Side-chain swaps in a minibinder against an acyl carrier protein

The target is the acyl carrier protein of Parasutterella excrementihominis.

Target sequence: MKQYTREEIYNEVVGIMNKLFEIPTDEITSESKLMDDLDLDSIDAVEMIVQLQKMTGKRIQPEQFQSVRTVNDVVDVLEKLLNENNQKN

Starting binder: SDERFRLIMRALAELPEEVKRIIDNITRIRAGIFSAPDGDPEAKAQLRRMYSAARRLLLDVVEANARNQ

Predicted structure:
């Protein structure tokens, strides 16, 4: 029954990026490109995925993240995972 | 690169406990670097060496996993 808004999910993603990489939150937008704009490499991306799995309690499949390029793409993956965590009632 | 990301994700899926443990260690060491006092540059340099070694270990495990495929 608990639903997460996109704004709540976005704020959590930005918080994780600040915590892991010390990127100032005011330098992050939904259009920010993870590699091109925020200078994250492949290992950094996987570190973020591990934190996202801890947050959601869900396993993220490789194909769900392989096409991710922007912060908004991360939010899309999380929105699907978090809202799938609801049991059908 | 895209290839490296794909291989790391495959290793995480196939050896989840080992890969997560290594990644958690990388995260912990980086947090230590961020919090290390500027007045002890040798301690910070040691943490940076540990960070580089932990990232290399991850890549070694990922490469070994790819060879077992």
């Amino acid at each position: 029954m608990k639903q997460y808004t996109r704004e709540e999910i976005y704020n959590e993603v930005v918080g994780i990026m600040n915590k892991l990489f010390e990127i100032p939150t005011d330098e992050i937008t939904s259009e920010s490109k993870l590699m091109d704009d925020l200078d994250l490499d492949s290992i950094d991306a996987v570190e973020m995925i591990v934190q996202l799995q801890k947050m959601t309690g869900k396993r993220i499949q490789p194909e769900q993240f392989q096409s991710v390029r922007t912060v908004n793409d991360v939010v899309d993956v999380l929105e699907k995972l978090l809202n799938e965590n609801n049991q059908k009632n | 690169s895209d290839e490296r990301f794909r291989l790391i994700m495959r290793a995480l899926a196939e050896l989840p406990e080992e890969v997560k443990r290594i990644i958690d260690n990388i995260t912990r060491i980086r947090a230590g670097i961020f919090s290390a006092p500027d007045g002890d540059p040798e301690a910070k340099a040691q943490l940076r060496r540990m960070y580089s070694a932990a990232r290399r270990l991850l890549l070694d495990v990922v490469e070994a996993n790819a060879r077992n495929q």

All structures and binding effects here were predicted by computer, and none was measured.

1. With A13→L, F34→L and L58→E, predicted binding suffered badly against the starting design. No reliable complex emerged, so the new contacts were unknown. Originally, binder A13 had grazed target R59, F34 on helix 2 had rested on target F21 and E22, and L58 on helix 3 had covered target I43. Putting a charge against that isoleucine may have been costly.

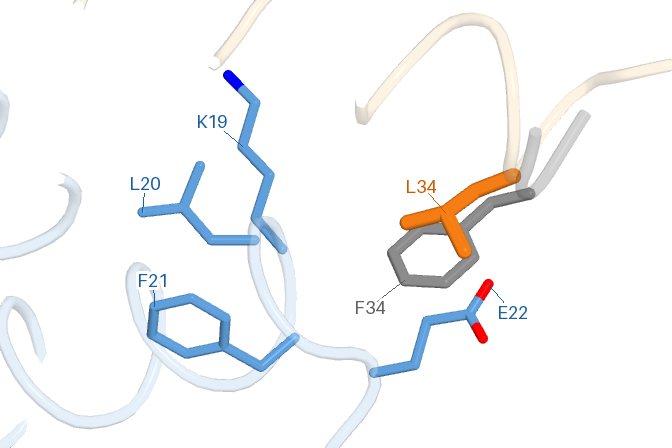
Binder F34→L near target L20, F21 and E22, with the old side chain gray, the new one orange and target residues blue. Only one of the repeated predictions is pictured each time, with dashes for its possible hydrogen bonds; the description keeps to bonds found in a majority of the models.

2. F5→H, I8→V and F34→R, compared with the starting design, produced far looser predicted binding, again without a trustworthy placement. On binder helix 1, F5 had covered target A45, V46, I49 and F65, and I8 had met target S42, I43 and V46. A polar ring and a shorter branch probably served this greasy patch less well.

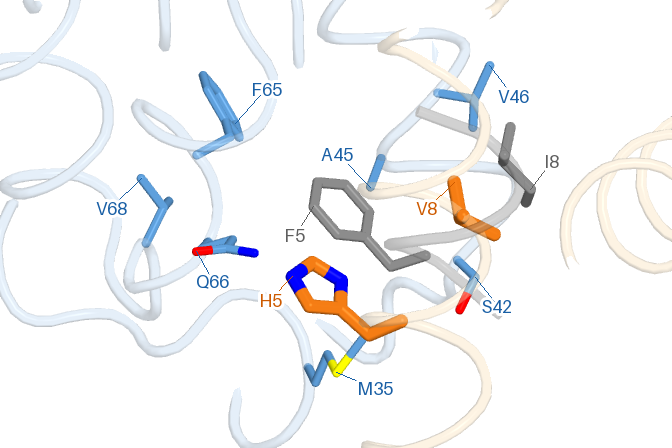
Binder F5→H and I8→V near target S42, A45, V46 and F65.

3. The outcome of D2→R, I8→L and R10→Q was a predicted gain in binding, and this became the best design so far. Binder D2 had only brushed target R69, whereas R2 hydrogen-bonded to the backbone of target Q66, despite the nearby positive charge of R69. Binder L8 kept the isoleucine's partners, and position 10 had no lasting contact either way. The new hydrogen bond was a plausible contributor.

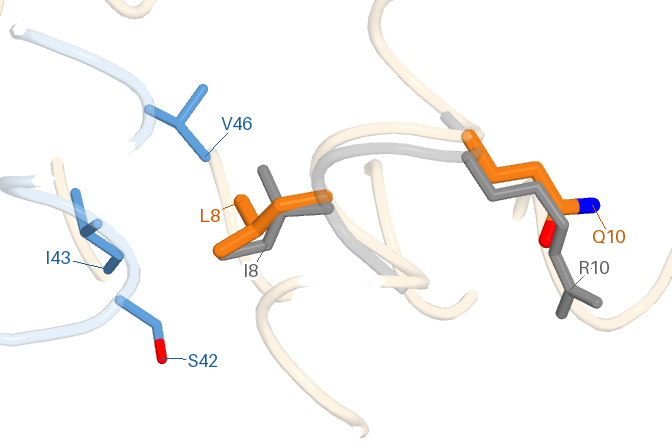
Binder I8→L and R10→Q, with target S42, I43 and V46.

4. For E18→I, K20→L and F34→Q, all on helix 2, the prediction was essentially no effect, so they were dropped. Binder position 18 stayed clear of the target, while position 20 went from grazing target Q53 to resting on V50. Binder Q34 gave up target F21 but kept E22 and hydrogen-bonded to the target's L20 backbone, perhaps an even trade.

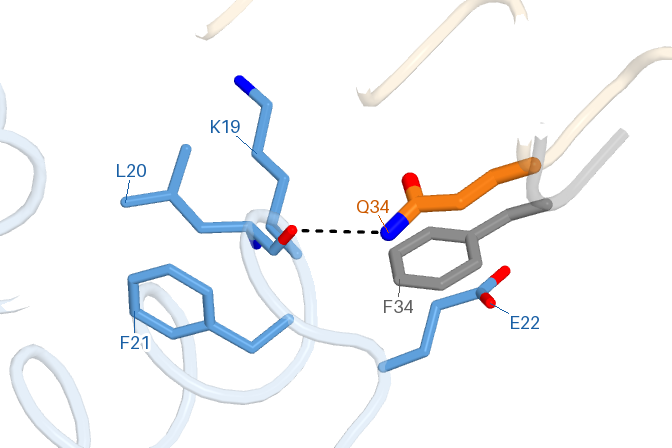
Binder F34→Q beside target L20, F21 and E22.

5. Modelling I23→V, I29→L, F34→Q and M50→E suggested better binding, and all were kept. Binder V23 still met target E47 and V50, Q34 repeated its backbone hydrogen bond, and positions 29 and 50 stayed off the interface. Elsewhere, binder A13 picked up target P62, and I26 met target E47. Since Q34 had also appeared in the neutral round 4, the contacts did not single out a cause.

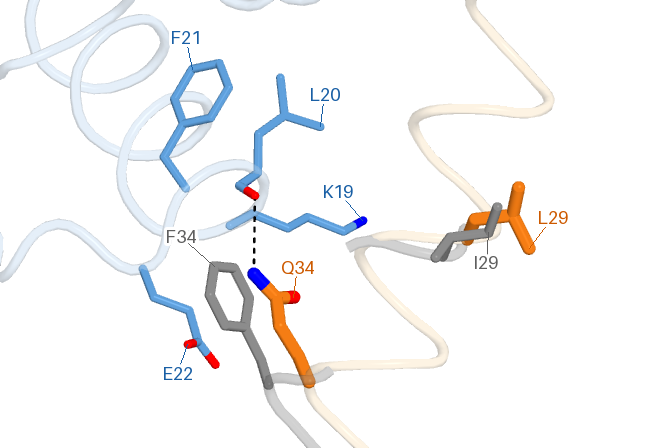
Binder F34→Q and I29→L, with target L20, F21 and E22.

6. Carrying R6→Y, L12→F and R55→H, the binder was predicted to bind far worse than the best design so far. On helix 1, Y6 leaned on target Q66, which arginine had only skimmed, and F12 added target Q53 to leucine's contact with V50. On helix 3, H55 still touched target I43 but lost the salt bridges to D41 and D44. Shorter and mostly uncharged, histidine was likely a poor partner for those acids.

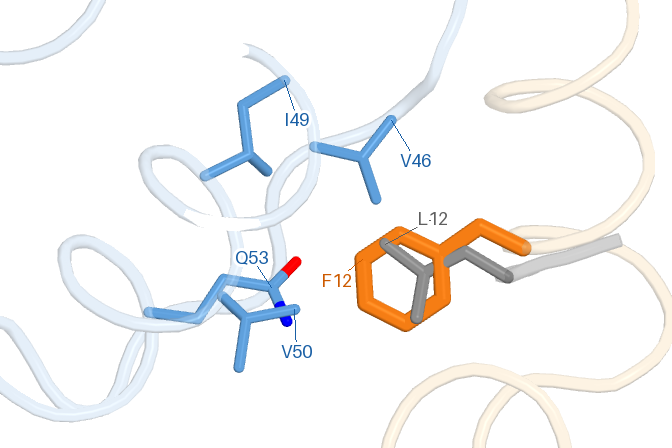
Binder L12→F among target V46, I49, V50 and Q53.

7. With R6→M, K20→T and Y51→F, predicted binding improved, giving a new best design so far. Binder M6 lay against target P62 and Q66, where arginine had barely reached Q66. Position 20 shifted a glancing contact from target Q53 to V50, and position 51 remained out of contact. Methionine's flexible, nonpolar chain may have suited the proline ring, though it was not tested alone.

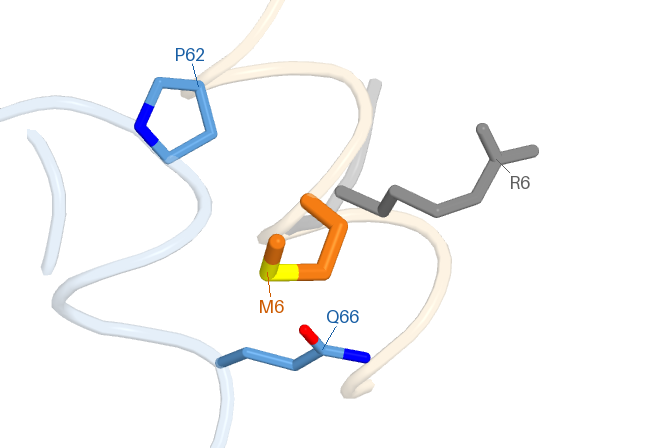
Binder R6→M beside target P62 and Q66.

8. M6→V, L12→D, T27→H and R30→V, set against the round 7 design, gave much weaker predicted binding and no dependable complex. The swaps put at risk binder M6's contact with target P62, L12's with V50 and T27's hydrogen bond to E47. Binder R30, on helix 2, had lain on target F21 while pairing with D44 and E47, a charge pairing that valine could not supply.

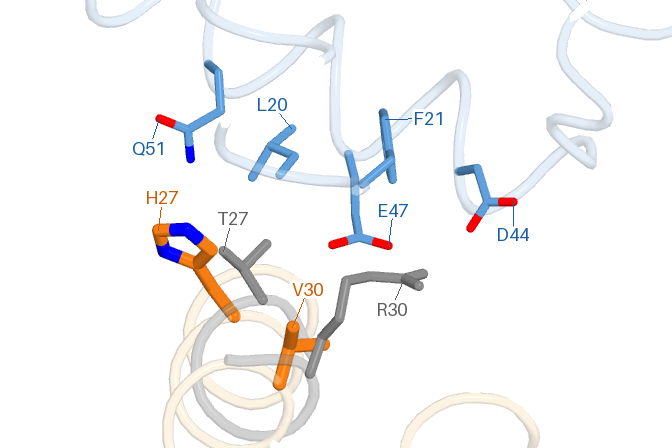
Binder R30→V and T27→H, overlaid on the earlier pose, near target F21, D44, E47 and Q51.

9. The result of L8→G, L12→F, A13→L and R30→K was a large predicted loss. Binder G8 left target I43 and hardly reached S42 or V46, and neighboring helix 1 contacts with those two residues also went. Binder F12 added target I49, and L13 stayed on P62. Binder K30 kept the bridge to target E47 and bonded to the L20 backbone but lost D44 and F21, suggesting that charge alone did not replace arginine.

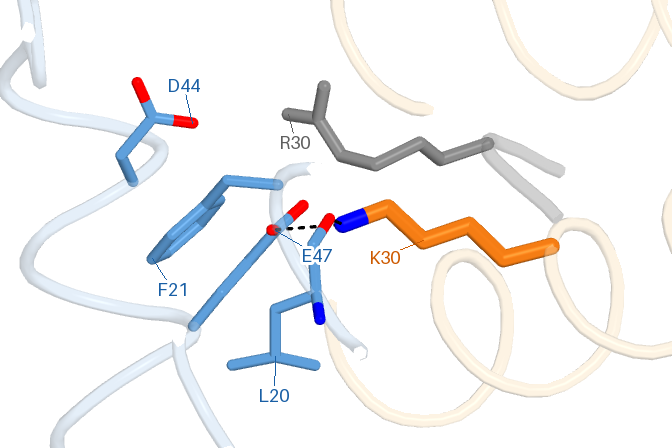
Binder R30→K near target L20, F21, D44 and E47.

10. For F5→G, R30→M and Q34→M, the predicted effect was strongly unfavorable. Without the ring, binder position 5 abandoned target A45, V46 and F65 and only brushed S42. Binder M30 held no lasting contact, and M34 kept target E22 without the bond to L20. Hydrophobic and polar anchors vanished together, so the blame could not be divided.

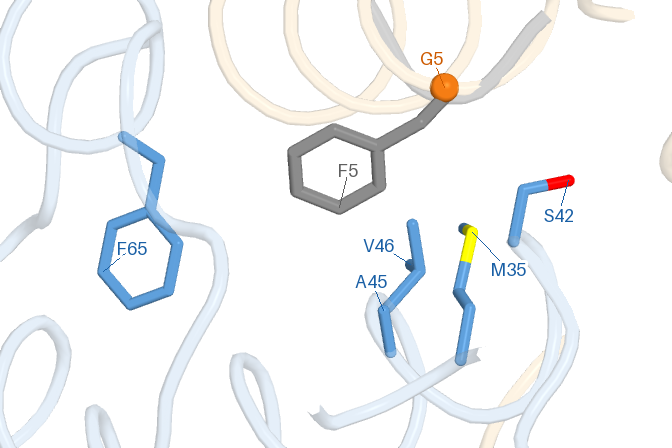
Binder F5→G near target S42, A45, V46 and F65.

11. Modelling L8→M, D24→E, R30→M and L58→E pointed to much poorer binding, with no credible docked structure. Binder D24 had paired with target K54, and glutamate at least preserved that charge. Likelier culprits were the loss of binder R30's salt bridges and the acid placed by target I43, which both L8 and L58 had covered.

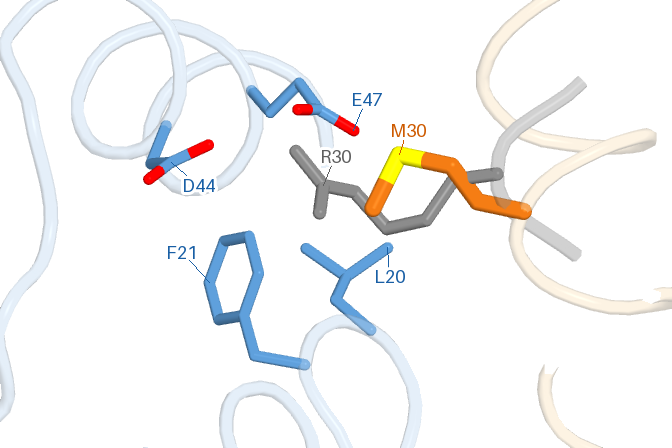
Binder R30→M, overlaid on the earlier pose, near target F21, D44 and E47.

12. With L8→H, M9→Y and Q34→R aboard, the binder was expected to bind far worse than the best design so far. Yet binder Y9 extended methionine's reach from target I49 and P62 to F65 and the I60 and Q61 backbone. Binder R34 salt-bridged target E22 and moved its backbone bond from L20 to K19. Binder H8 kept leucine's partners, while R4 lost target S42. These contacts explained little, though burying polar histidine against target I43 and V46 may have hurt.

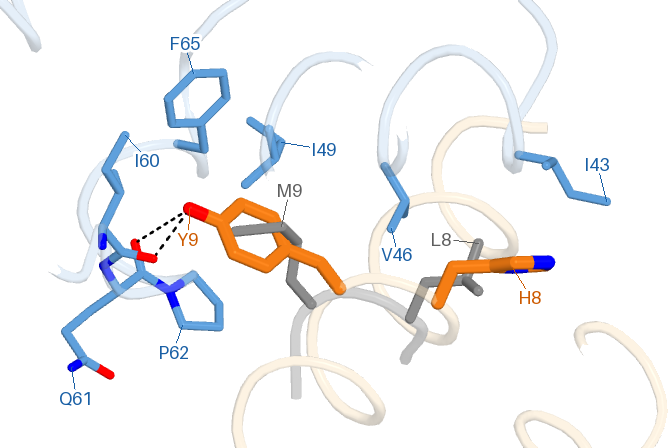
Binder M9→Y and L8→H near target I43, V46, I49, I60 and P62.

13. With L8→V, Q10→R and R30→D, predicted binding suffered heavily. Binder V8 retained only target V46, and position 10 still just skimmed P62. Binder D30 replaced arginine's salt bridges with a negative charge near target E47, presumably a repulsive one, and Q34 lost its bond to target L20.

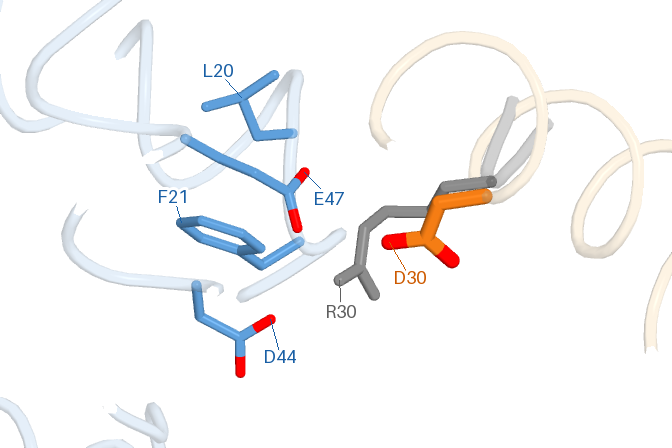
Binder R30→D near target F21, D44 and E47.

14. F5→W, M9→Q and P16→D produced far looser modelled binding than the best design so far. Binder W5 met target M35 instead of A45, V46 and F65, perhaps being too bulky for the phenylalanine's site. Binder Q9 traded target I49 for Q66, and position 16 lost its faint touch on target R59. Helix 1 seemed to shift: L8 and L12 gained partners, while S1 and R4 left target S42 and M6 left P62.

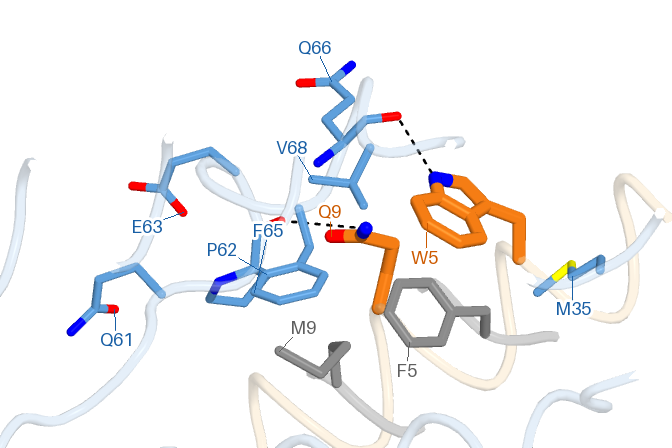
Binder F5→W and M9→Q near target M35, P62, F65 and Q66.

15. The outcome of M6→F, L8→A and L12→Y was a predicted loss, clear though not severe. Binder F6 kept target P62 and Q66, and Y12 stayed on V50 while reaching I60 and hydrogen-bonding to Q53. Binder A8, however, lost target S42 and I43, and the gains apparently did not make up for that thinner packing.

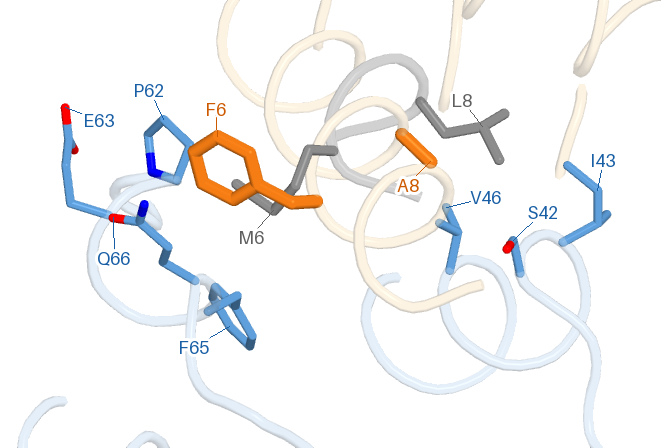
Binder M6→F and L8→A near target S42, I43, V46, P62 and Q66.

16. For R2→K, F5→M and R30→T, the prediction was plainly unfavorable. Binder K2 bonded to the backbone of target Q66, whereas R2 had by then engaged that of F65 and V68. Binder M5 kept target A45 and F65 but exchanged V46 for M35. Binder T30 merely grazed target L20 and E47, probably a costly substitute for the salt bridges.

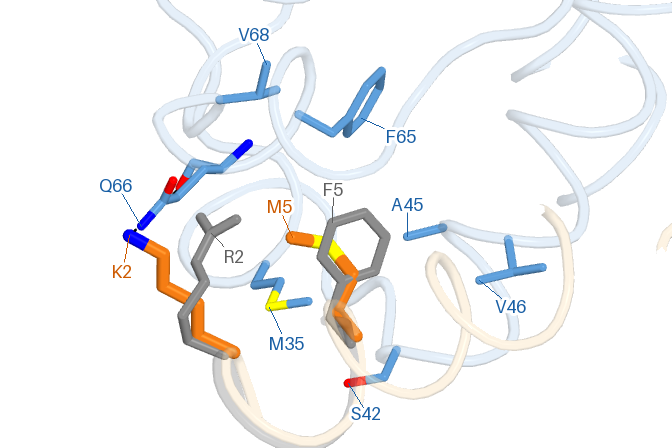
Binder F5→M and R2→K near target M35, A45, V46, F65 and Q66.

The best design overall was the one from round 7, predicted to bind far better than the start through a confidently modelled interface. It carried D2→R, R6→M, I8→L, R10→Q, K20→T, I23→V, I29→L, F34→Q, M50→E and Y51→F.

Final binder: SRERFMLLMQALAELPEEVTRIVDNITRLRAGIQSAPDGDPEAKAQLRREFSAARRLLLDVVEANARNQ

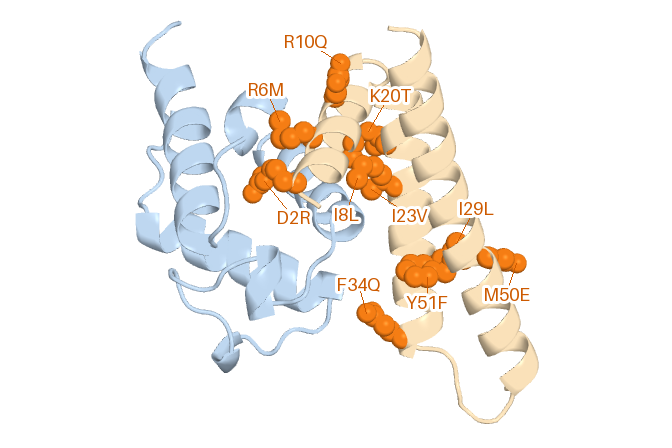
The final complex, with the target pale blue, the binder pale orange and side chains changed from the start as orange spheres.

Because swaps always came in groups, each preference is an inference. The predictions favored nonpolar side chains over the target's hydrophobic patch: binder F5 on target A45, V46 and F65, L8 on I43 and V46, M6 and M9 around P62, L12 and V23 on V50, and L58 and L59 on I43.

Around that patch they favored long positive side chains facing the target's acids, with binder R30 on target D44 and E47 and R55 on D41 and D44. Binder D24 paired with target K54, T27 hydrogen-bonded to E47, and R2 and Q34 held the target's backbone at the edges.

Every design that replaced binder F5, L8 or R30 had weaker predicted binding. The predictions argued against small or polar residues at binder positions 5 and 8, acids at 30 or 58, and histidine at 55. Larger aromatics at 5, 9 or 12 also appeared only in designs that fared worse, even when they touched more of the target.